Designing a minibinder against a DUF3284 domain-containing protein

How do you cover a greasy patch that has charges around its rim? That is the problem posed by this DUF3284 domain-containing protein from Lactobacillales. The site combines a helical surface rich in hydrophobic side chains with a neighbouring strand whose backbone offers hydrogen bonds. Our binder is an 85-residue minibinder. Every structure and binding outcome here comes from a computer prediction, and none from an experiment.

Target sequence: MKIKRTLQISENDFYDYLESELIRECQLTKTKIEKGLNYKKTDSKTQMEISVFVINYIRGTLYEVKISSSYETYFLKYTTQENENGLEIQFEQHIESFEMKKQNRLMRLFSEGVYLGRMSDTLFDIQKKIHEKRRTNLS

Starting binder: MVEKLLERIEELIEELLKLLQAFYEDGGDEEEVREIMELVTKLFNLYMRLEEEEDSGGVDEAALRQYFEEIEPRVDEVFERYEER

Folding the sequences together gives this model.
Amino acid sequence: MKIKRTLQISENDFYDYLESELIRECQLTKTKIEKGLNYKKTDSKTQMEISVFVINYIRGTLYEVKISSSYETYFLKYTTQENENGLEIQFEQHIESFEMKKQNRLMRLFSEGVYLGRMSDTLFDIQKKIHEKRRTNLS
Amino acid sequence: MVEKLLERIEELIEELLKLLQAFYEDGGDEEEVREIMELVTKLFNLYMRLEEEEDSGGVDEAALRQYFEEIEPRVDEVFERYEER
């Protein structure tokens, strides 16, 4: 699944946000965000162990990650380009969930719609958080 | 014929999701996205209810068909709005 949105943020805003979230998730690890970064975390809602593997990272252009749990594996890819209207982000998500394989066709179609909405909400939430950080800073 | 109605609902969901995907790729307005997803959700819930009623003897089928007739014009309006693209 793939979406494209233009956010009202800068390229630096987006990649600073991504790096700060990854550093926070790695906890106490002074880690450069780069291809091959691998760590585990516990999802606070499900208490499940999640493995995170950075497939590729080119600051300003590309962030690609594999996120795995015991139930499912997600491949996420962000590709970015600044333009006159803001930061154009192409967000791709591929889910290797046996949950999707075991559902009938209509359940898969509906799930695709839900996932598109969640993908869009993810980008919108990032924009919101970046804007909130700007507002609490000097002006 | 419930099977025909179920096929029609599934077709509408598929076409709305194609439109939604195209809309997301072009950076469409959040309000329009919400409307499309609302219709998809309503059609999905209707499909599930119709399927359940068919299995249990179809007592509420007429009411569910009436509900589809209330939804379908809204779906048609969405499609017409985007034909100019």
């Amino acid at each position: 699944m793939k979406i494209k949105r233009t956010l009202q943020i800068s390229e630096n805003d987006f990649y600073d946000y991504l790096e700060s979230e990854l550093i926070r998730e790695c906890q106490l690890t002074k880690t450069k965000i780069e291809k091959g970064l691998n760590y585990k975390k516990t999802d606070s809602k499900t208490q499940m162990e999640i493995s995170v593997f950075v497939i590729n990272y080119i600051r300003g252009t590309l962030y690609e990650v594999k996120i795995s749990s015991s139930y499912e594996t997600y491949f996420l890819k962000y590709t970015t380009q600044e333009n006159e209207n803001g930061l154009e982000i192409q967000f791709e998500q591929h889910i290797e969930s046996f949950e999707m394989k075991k559902q009938n066709r209509l359940m898969r179609l509906f799930s695709e719609g839900v996932y598109l909405g969640r993908m869009s909400d993810t980008l919108f939430d990032i924009q919101k958080k970046i804007h909130e950080k700007r507002r609490t800073n000097l002006s | 014929m419930v099977e025909k109605l179920l096929e029609r609902i599934e077709e509408l969901i598929e076409e709305l999701l194609k439109l939604l995907q195209a809309f997301y790729e072009d950076g469409g307005d959040e309000e329009e996205v919400r409307e499309i997803m609302e219709l998809v959700t309503k059609l999905f819930n209707l499909y599930m209810r119709l399927e359940e009623e068919e299995d249990s003897g179809g007592v509420d089928e007429a009411a569910l068909r009436q509900y589809f007739e209330e939804i379908e014009p809204r779906v048609d309006e969405v499609f017409e709005r985007y034909e100019e693209r």

On the target, Leu106, Met107, Leu109, Phe110 and Leu116 form the hydrophobic patch, with Arg105, Glu112 and Asp121 nearby, and the strand runs from Lys2 to Thr6. The binder meets the site with two helices and the loop between them. Each mutant is compared with the current lead, which at first is the starting design.

1. Glu30→Tyr, in the binder's second helix, is predicted to weaken binding. Glu30 sits close to the target's Asp121, so removing its negative charge might seem sensible. Yet the mutant cannot be placed on the target with confidence. The ring may be too bulky here, though no reliable contacts are available to show it.

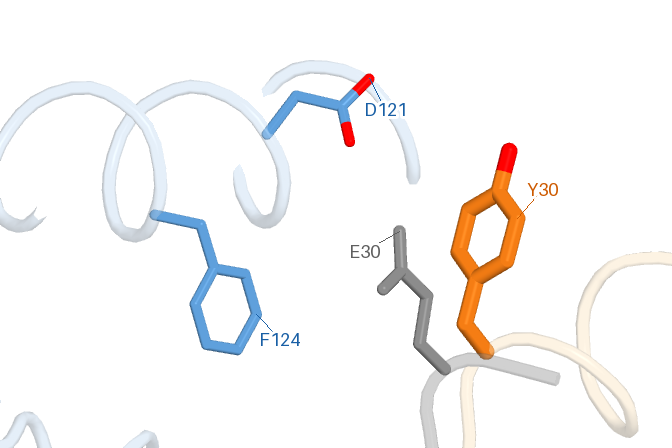
Glu30→Tyr beside Asp121 and Phe124, with the old side chain in gray, the new one in orange and target residues in blue. These views use one predicted model apiece and draw its polar contacts as dashes; the description keeps to bonds found in a majority of the models.

2. Glu30→Pro is predicted to be harmless but no help, and is not kept. Proline also removes the like charge near the target's Asp121, and it makes no lasting contact of its own. Together, the two edits at this position suggest that the repulsion costs little.

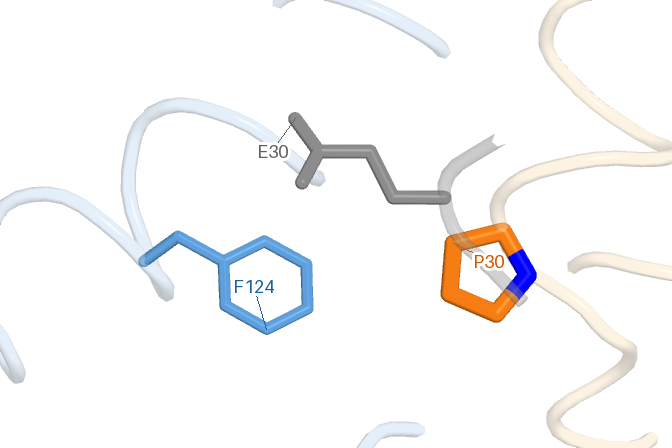
Glu30→Pro, shown with the target's Phe124.

3. With Glu10→Arg and Gln21→Thr, both in the first helix, the modelled interaction gets weaker. Glu10 forms a salt bridge with the target's Arg105 and rests against Leu106, whereas arginine puts one positive charge beside another. Gln21 hydrogen-bonds to the backbone of the target's Lys2, while threonine only grazes Leu116. Either loss could matter, and this mutant cannot separate them.

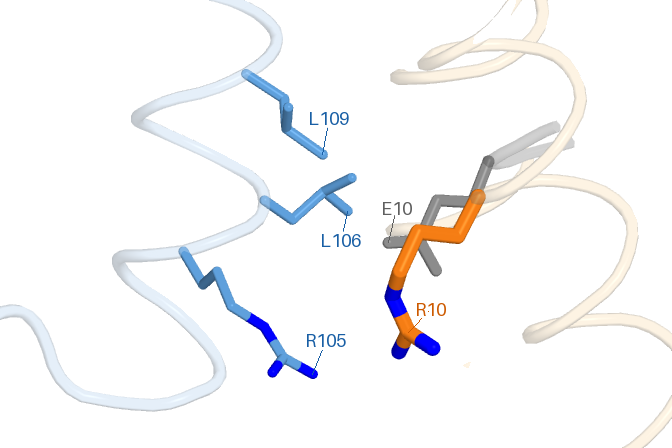
Glu10→Arg, shown with the target's Arg105, Leu106 and Leu109.

4. Glu14→Leu, a turn further along that helix, comes out behind in the prediction. Glu14 also pairs with the target's Arg105 and lies against Leu109. Leucine might suit the hydrophobic neighbour but cannot form a salt bridge, and the binder's placement becomes uncertain. The charge is probably the more valuable feature.

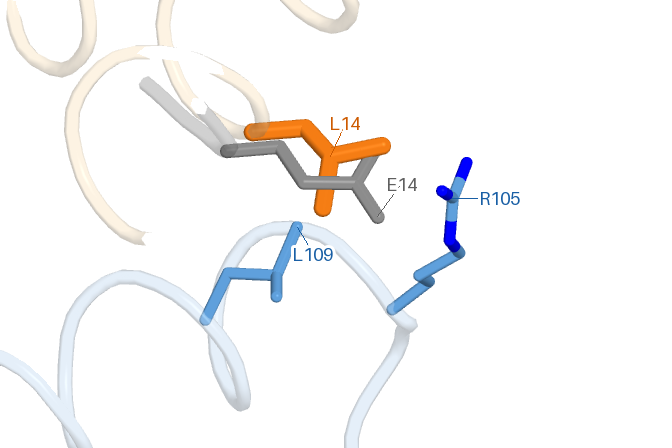
Glu14→Leu, shown with the target's Arg105 and Leu109.

5. Glu10→Asp is predicted to be tolerated, with no clear change, so the current lead stays. The shorter acid loses contact with the target's Leu106 but keeps the salt bridge to Arg105. At this position, charge seems to matter more than length.

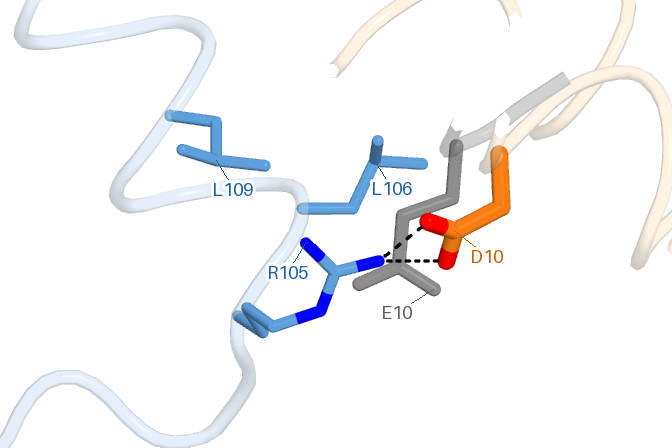
Glu10→Asp, shown with the target's Arg105, Leu106 and Leu109.

6. Met37→Arg, in the second helix, is predicted to be damaging. Methionine lies over the target's Gly113, where the lack of a side chain lets a partner approach the helix closely. With arginine, no dependable bound arrangement emerges. A likely reason is that this largely nonpolar spot offers little to a charged group.

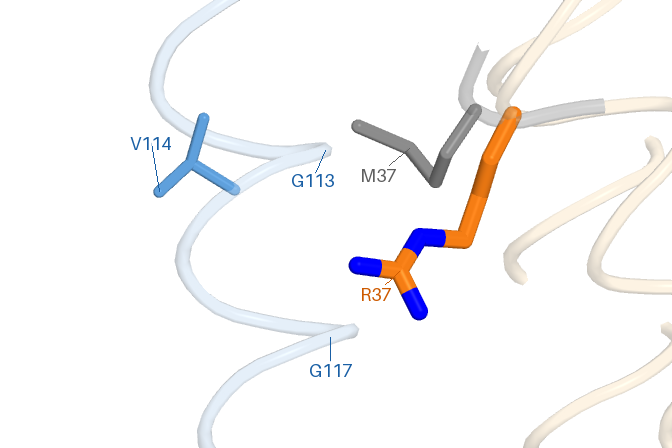
Met37→Arg, shown with the target's Gly113, Val114 and Gly117.

7. Phe44→Val, also in the second helix, is predicted to weaken binding. The phenylalanine ring presses against the target's Leu106, Met107 and Phe110. Valine is hydrophobic too but much smaller, and the model no longer settles on a convincing complex. It probably cannot span the same surface.

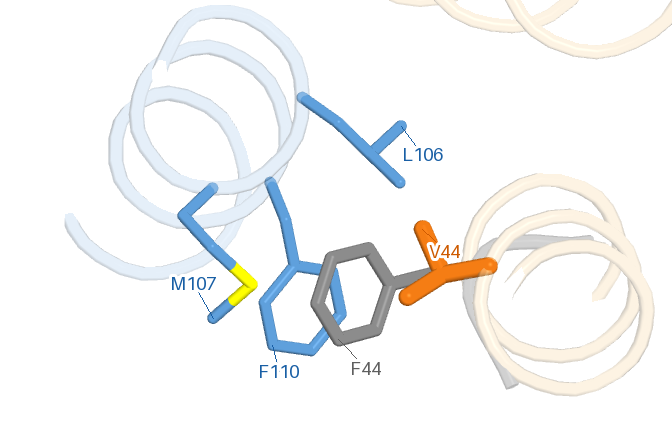
Phe44→Val, shown with the target's Leu106, Met107 and Phe110.

8. Phe44→Leu comes out behind in the prediction as well. Leucine is closer to phenylalanine in size, yet the binder's position over the target's Leu106, Met107 and Phe110 is again uncertain. Hydrophobicity alone appears insufficient, and the breadth of a flat ring may be what counts.

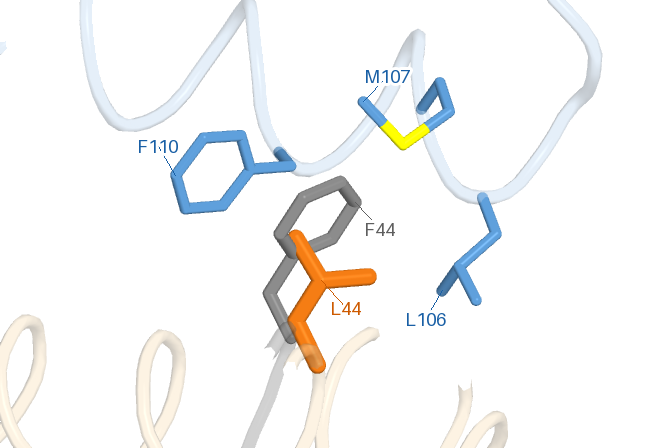
Phe44→Leu, shown with the target's Leu106, Met107 and Phe110.

9. Gly27→Asp, in the loop between the helices, is predicted to strengthen binding. Glycine only brushes the target's Lys4 and Arg5. Aspartate lies against both, forms a salt bridge with Arg5, and hydrogen-bonds to Thr6 and its backbone. Elsewhere, the binder's Met37 gains contact with the target's Phe110. A short acid seems well matched to this basic, polar strand, and the mutant becomes the current lead.

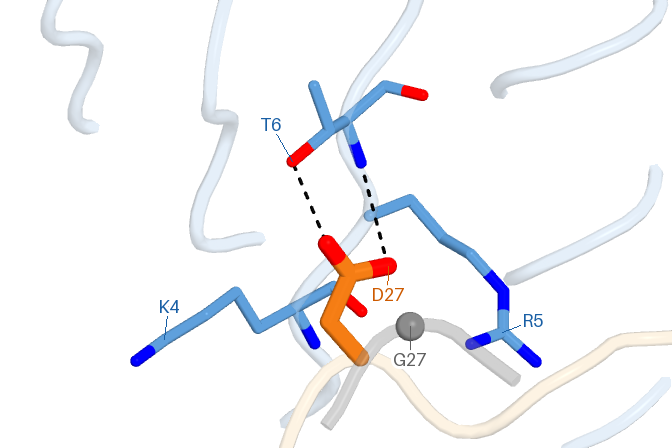
Gly27→Asp, shown with the target's Lys4, Arg5 and Thr6.

10. Phe44→Ile is predicted to be harmful. Isoleucine still reaches the target's Phe110 but gives up Leu106 and Met107, and the binder's Val40 also loses touch with Phe110. This supports the inference from valine and leucine that smaller aliphatic side chains leave part of the patch uncovered.

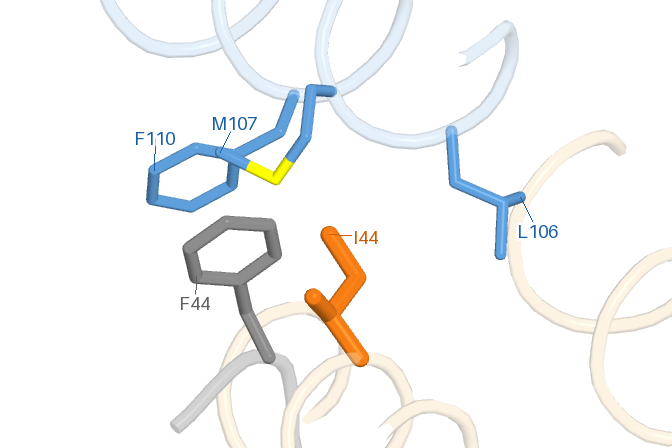
Phe44→Ile, shown with the target's Leu106, Met107 and Phe110.

11. After Met37→Thr, the modelled interaction gets much weaker. In the current lead, methionine touches the target's Phe110 and Gly113, while the short, polar threonine holds no consistent contact. Since arginine is long and also fares poorly, the position appears to need both reach and nonpolar character.

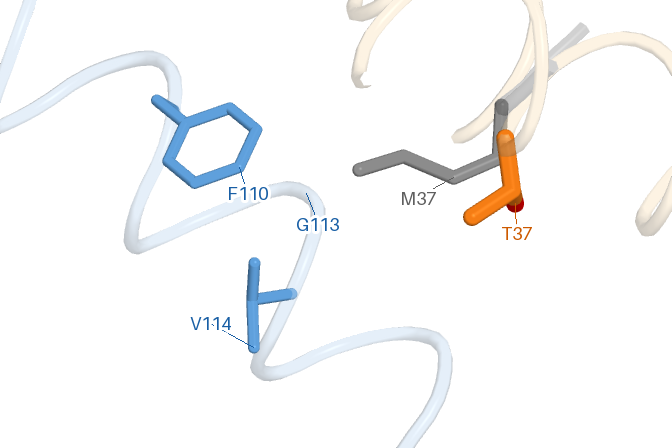
Met37→Thr, shown with the target's Phe110, Gly113 and Val114.

12. Gln21→Arg, in the first helix, is predicted to be advantageous. In the current lead, glutamine rests against the target's Leu116. Arginine instead forms a salt bridge with the target's Glu112, and its length and positive charge probably let it exploit an acid at the rim of the patch. This mutant takes over as the current lead, carrying Asp27 with it.

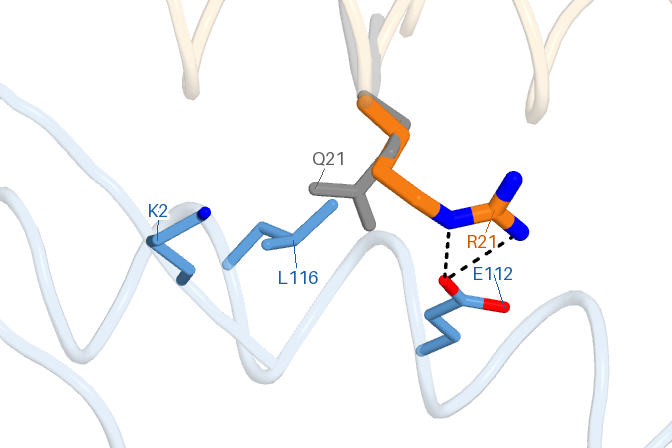
Gln21→Arg, shown with the target's Lys2, Glu112 and Leu116.

13. Asp29→Pro in the loop and Val33→Ile in the second helix together leave predicted binding about the same. Position 29 has no persistent contact with either side chain, and isoleucine, like valine, only skims the target's Arg5. The binder's Tyr24 loses its contact with Arg5 at no evident overall cost. Neither edit is carried forward.

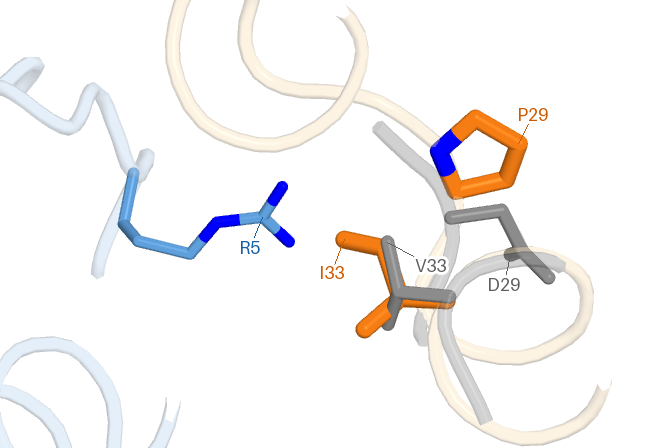
Val33→Ile and Asp29→Pro, shown with the target's Arg5.

14. Tyr47→Lys, in the second helix, comes out behind in the prediction. Both side chains touch the target's Leu106, but the surroundings change. The binder's Leu17 and Leu20 gain contact with the target's Phe110 and Gly113, respectively, while Glu10 loses its salt bridge to Arg105. That loss may outweigh the added packing, and a flexible lysine may cover Leu106 less well than a ring.

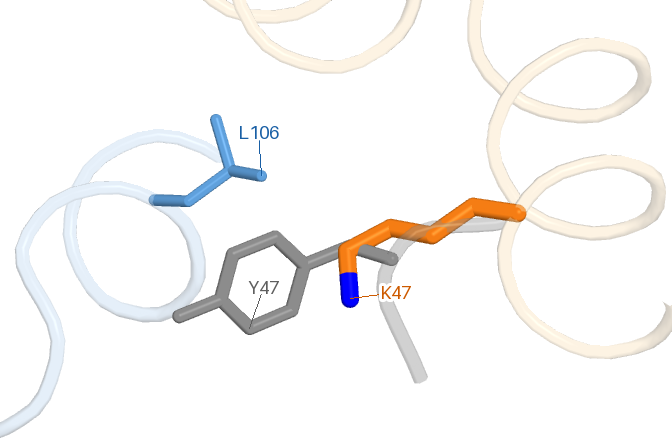
Tyr47→Lys, shown with the target's Leu106.

15. Asp27→Arg, back in the loop, is predicted to weaken binding severely. The edit removes the acid that pairs with the target's Arg5 and hydrogen-bonds to Thr6, and the prediction yields no trustworthy placement. Repulsion from the target's Lys4 and Arg5 is a plausible cause, consistent with aspartate's predicted advantage over glycine.

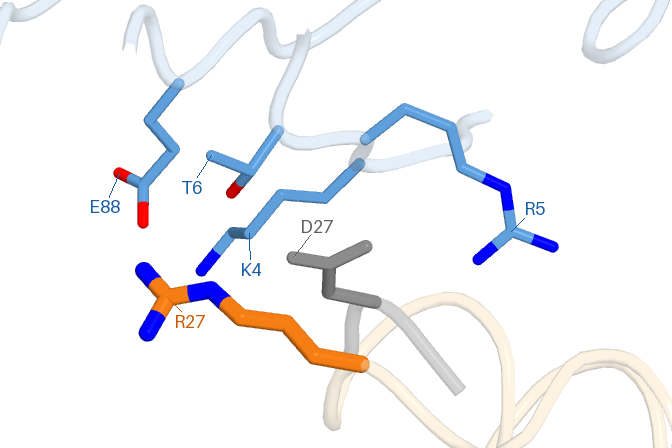
Asp27→Arg, overlaid on the earlier design's pose, with the target's Lys4, Arg5, Thr6 and Glu88.

16. Tyr24→Phe, in the first helix, is predicted to be highly damaging. Removing only the hydroxyl preserves packing against the target's Ile3, Leu116 and Ser120, along with the backbone hydrogen bond to Lys4. Contact with the target's Arg5 disappears, as does that between the binder's Met37 and the target's Phe110. These modest changes do not readily explain so large a drop.

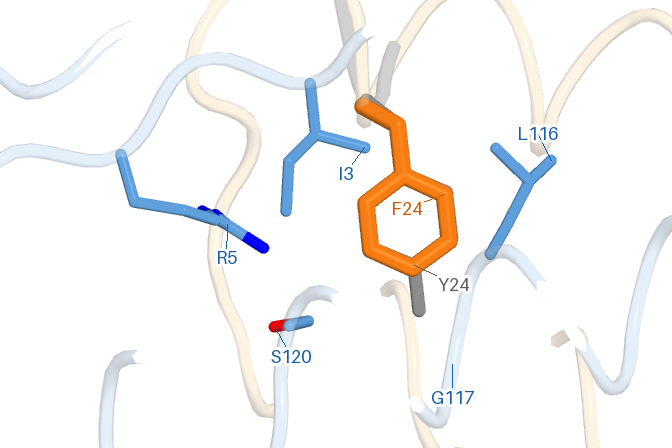
Tyr24→Phe, shown with the target's Ile3, Arg5, Leu116, Gly117 and Ser120.

17. Met1→Gly and Tyr24→His together come out ahead in the prediction, and both are kept. Position 1, at the binder's N terminus, has no stable contact before or after. Histidine retains the target's Ile3 and Leu116 and the backbone bond to Lys4, but lets go of Arg5 and Ser120. The binder's Asp27 trades packing against Lys4 for a backbone hydrogen bond with it and settles against Thr6, while Glu30 reaches the target's Phe124. Histidine, like tyrosine and unlike phenylalanine, has a polar group on its ring, which may suit this spot, although neither edit is tested alone.

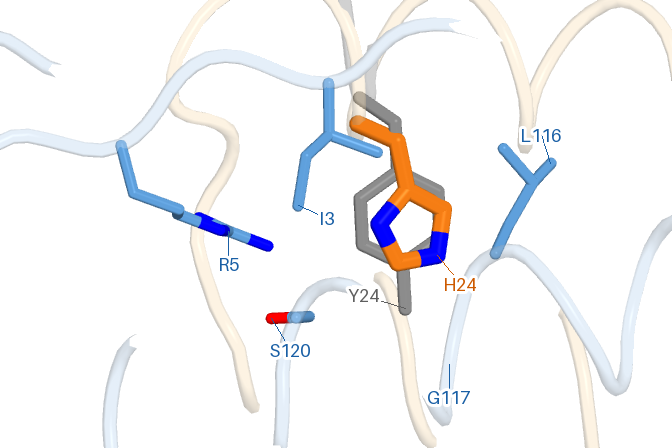
Tyr24→His, shown with the target's Ile3, Arg5, Leu116, Gly117 and Ser120.

The best design overall carries Met1→Gly, Gln21→Arg, Tyr24→His and Gly27→Asp. It comes out far ahead of the starting binder in the prediction, and its interface is modelled with confidence.

Final binder: GVEKLLERIEELIEELLKLLRAFHEDDGDEEEVREIMELVTKLFNLYMRLEEEEDSGGVDEAALRQYFEEIEPRVDEVFERYEER

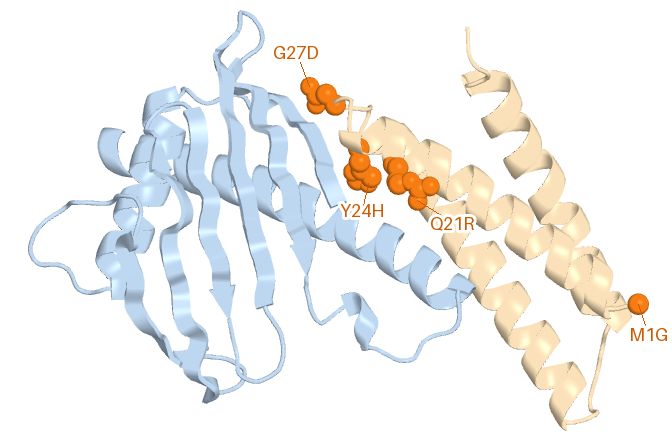
The final complex, with the target in pale blue, the binder in pale orange and the side chains that differ from the start as orange spheres.

What does this target want from a binder? Over its hydrophobic patch, the predictions favor a broad aromatic ring at binder position 44, a long nonpolar methionine at 37 and tyrosine at 47. The binder's Ile13, Leu17 and Thr41 add packing, though they are never edited. At the rim, the predictions favor complementary charges: acids at binder positions 10 and 14 for the target's Arg105, arginine at 21 for Glu112, and aspartate at 27 for Arg5 and Thr6. Beside the strand, binder position 24 appears to prefer a ring with a polar group, while its backbone bonds to the target's Lys4.

The predictions argue against smaller aliphatic residues at binder position 44, short polar or positively charged ones at 37, leucine at 14, phenylalanine at 24, tyrosine at 30 and lysine at 47. They also disfavor placing a positive charge against the target's basic residues, most clearly at binder position 27.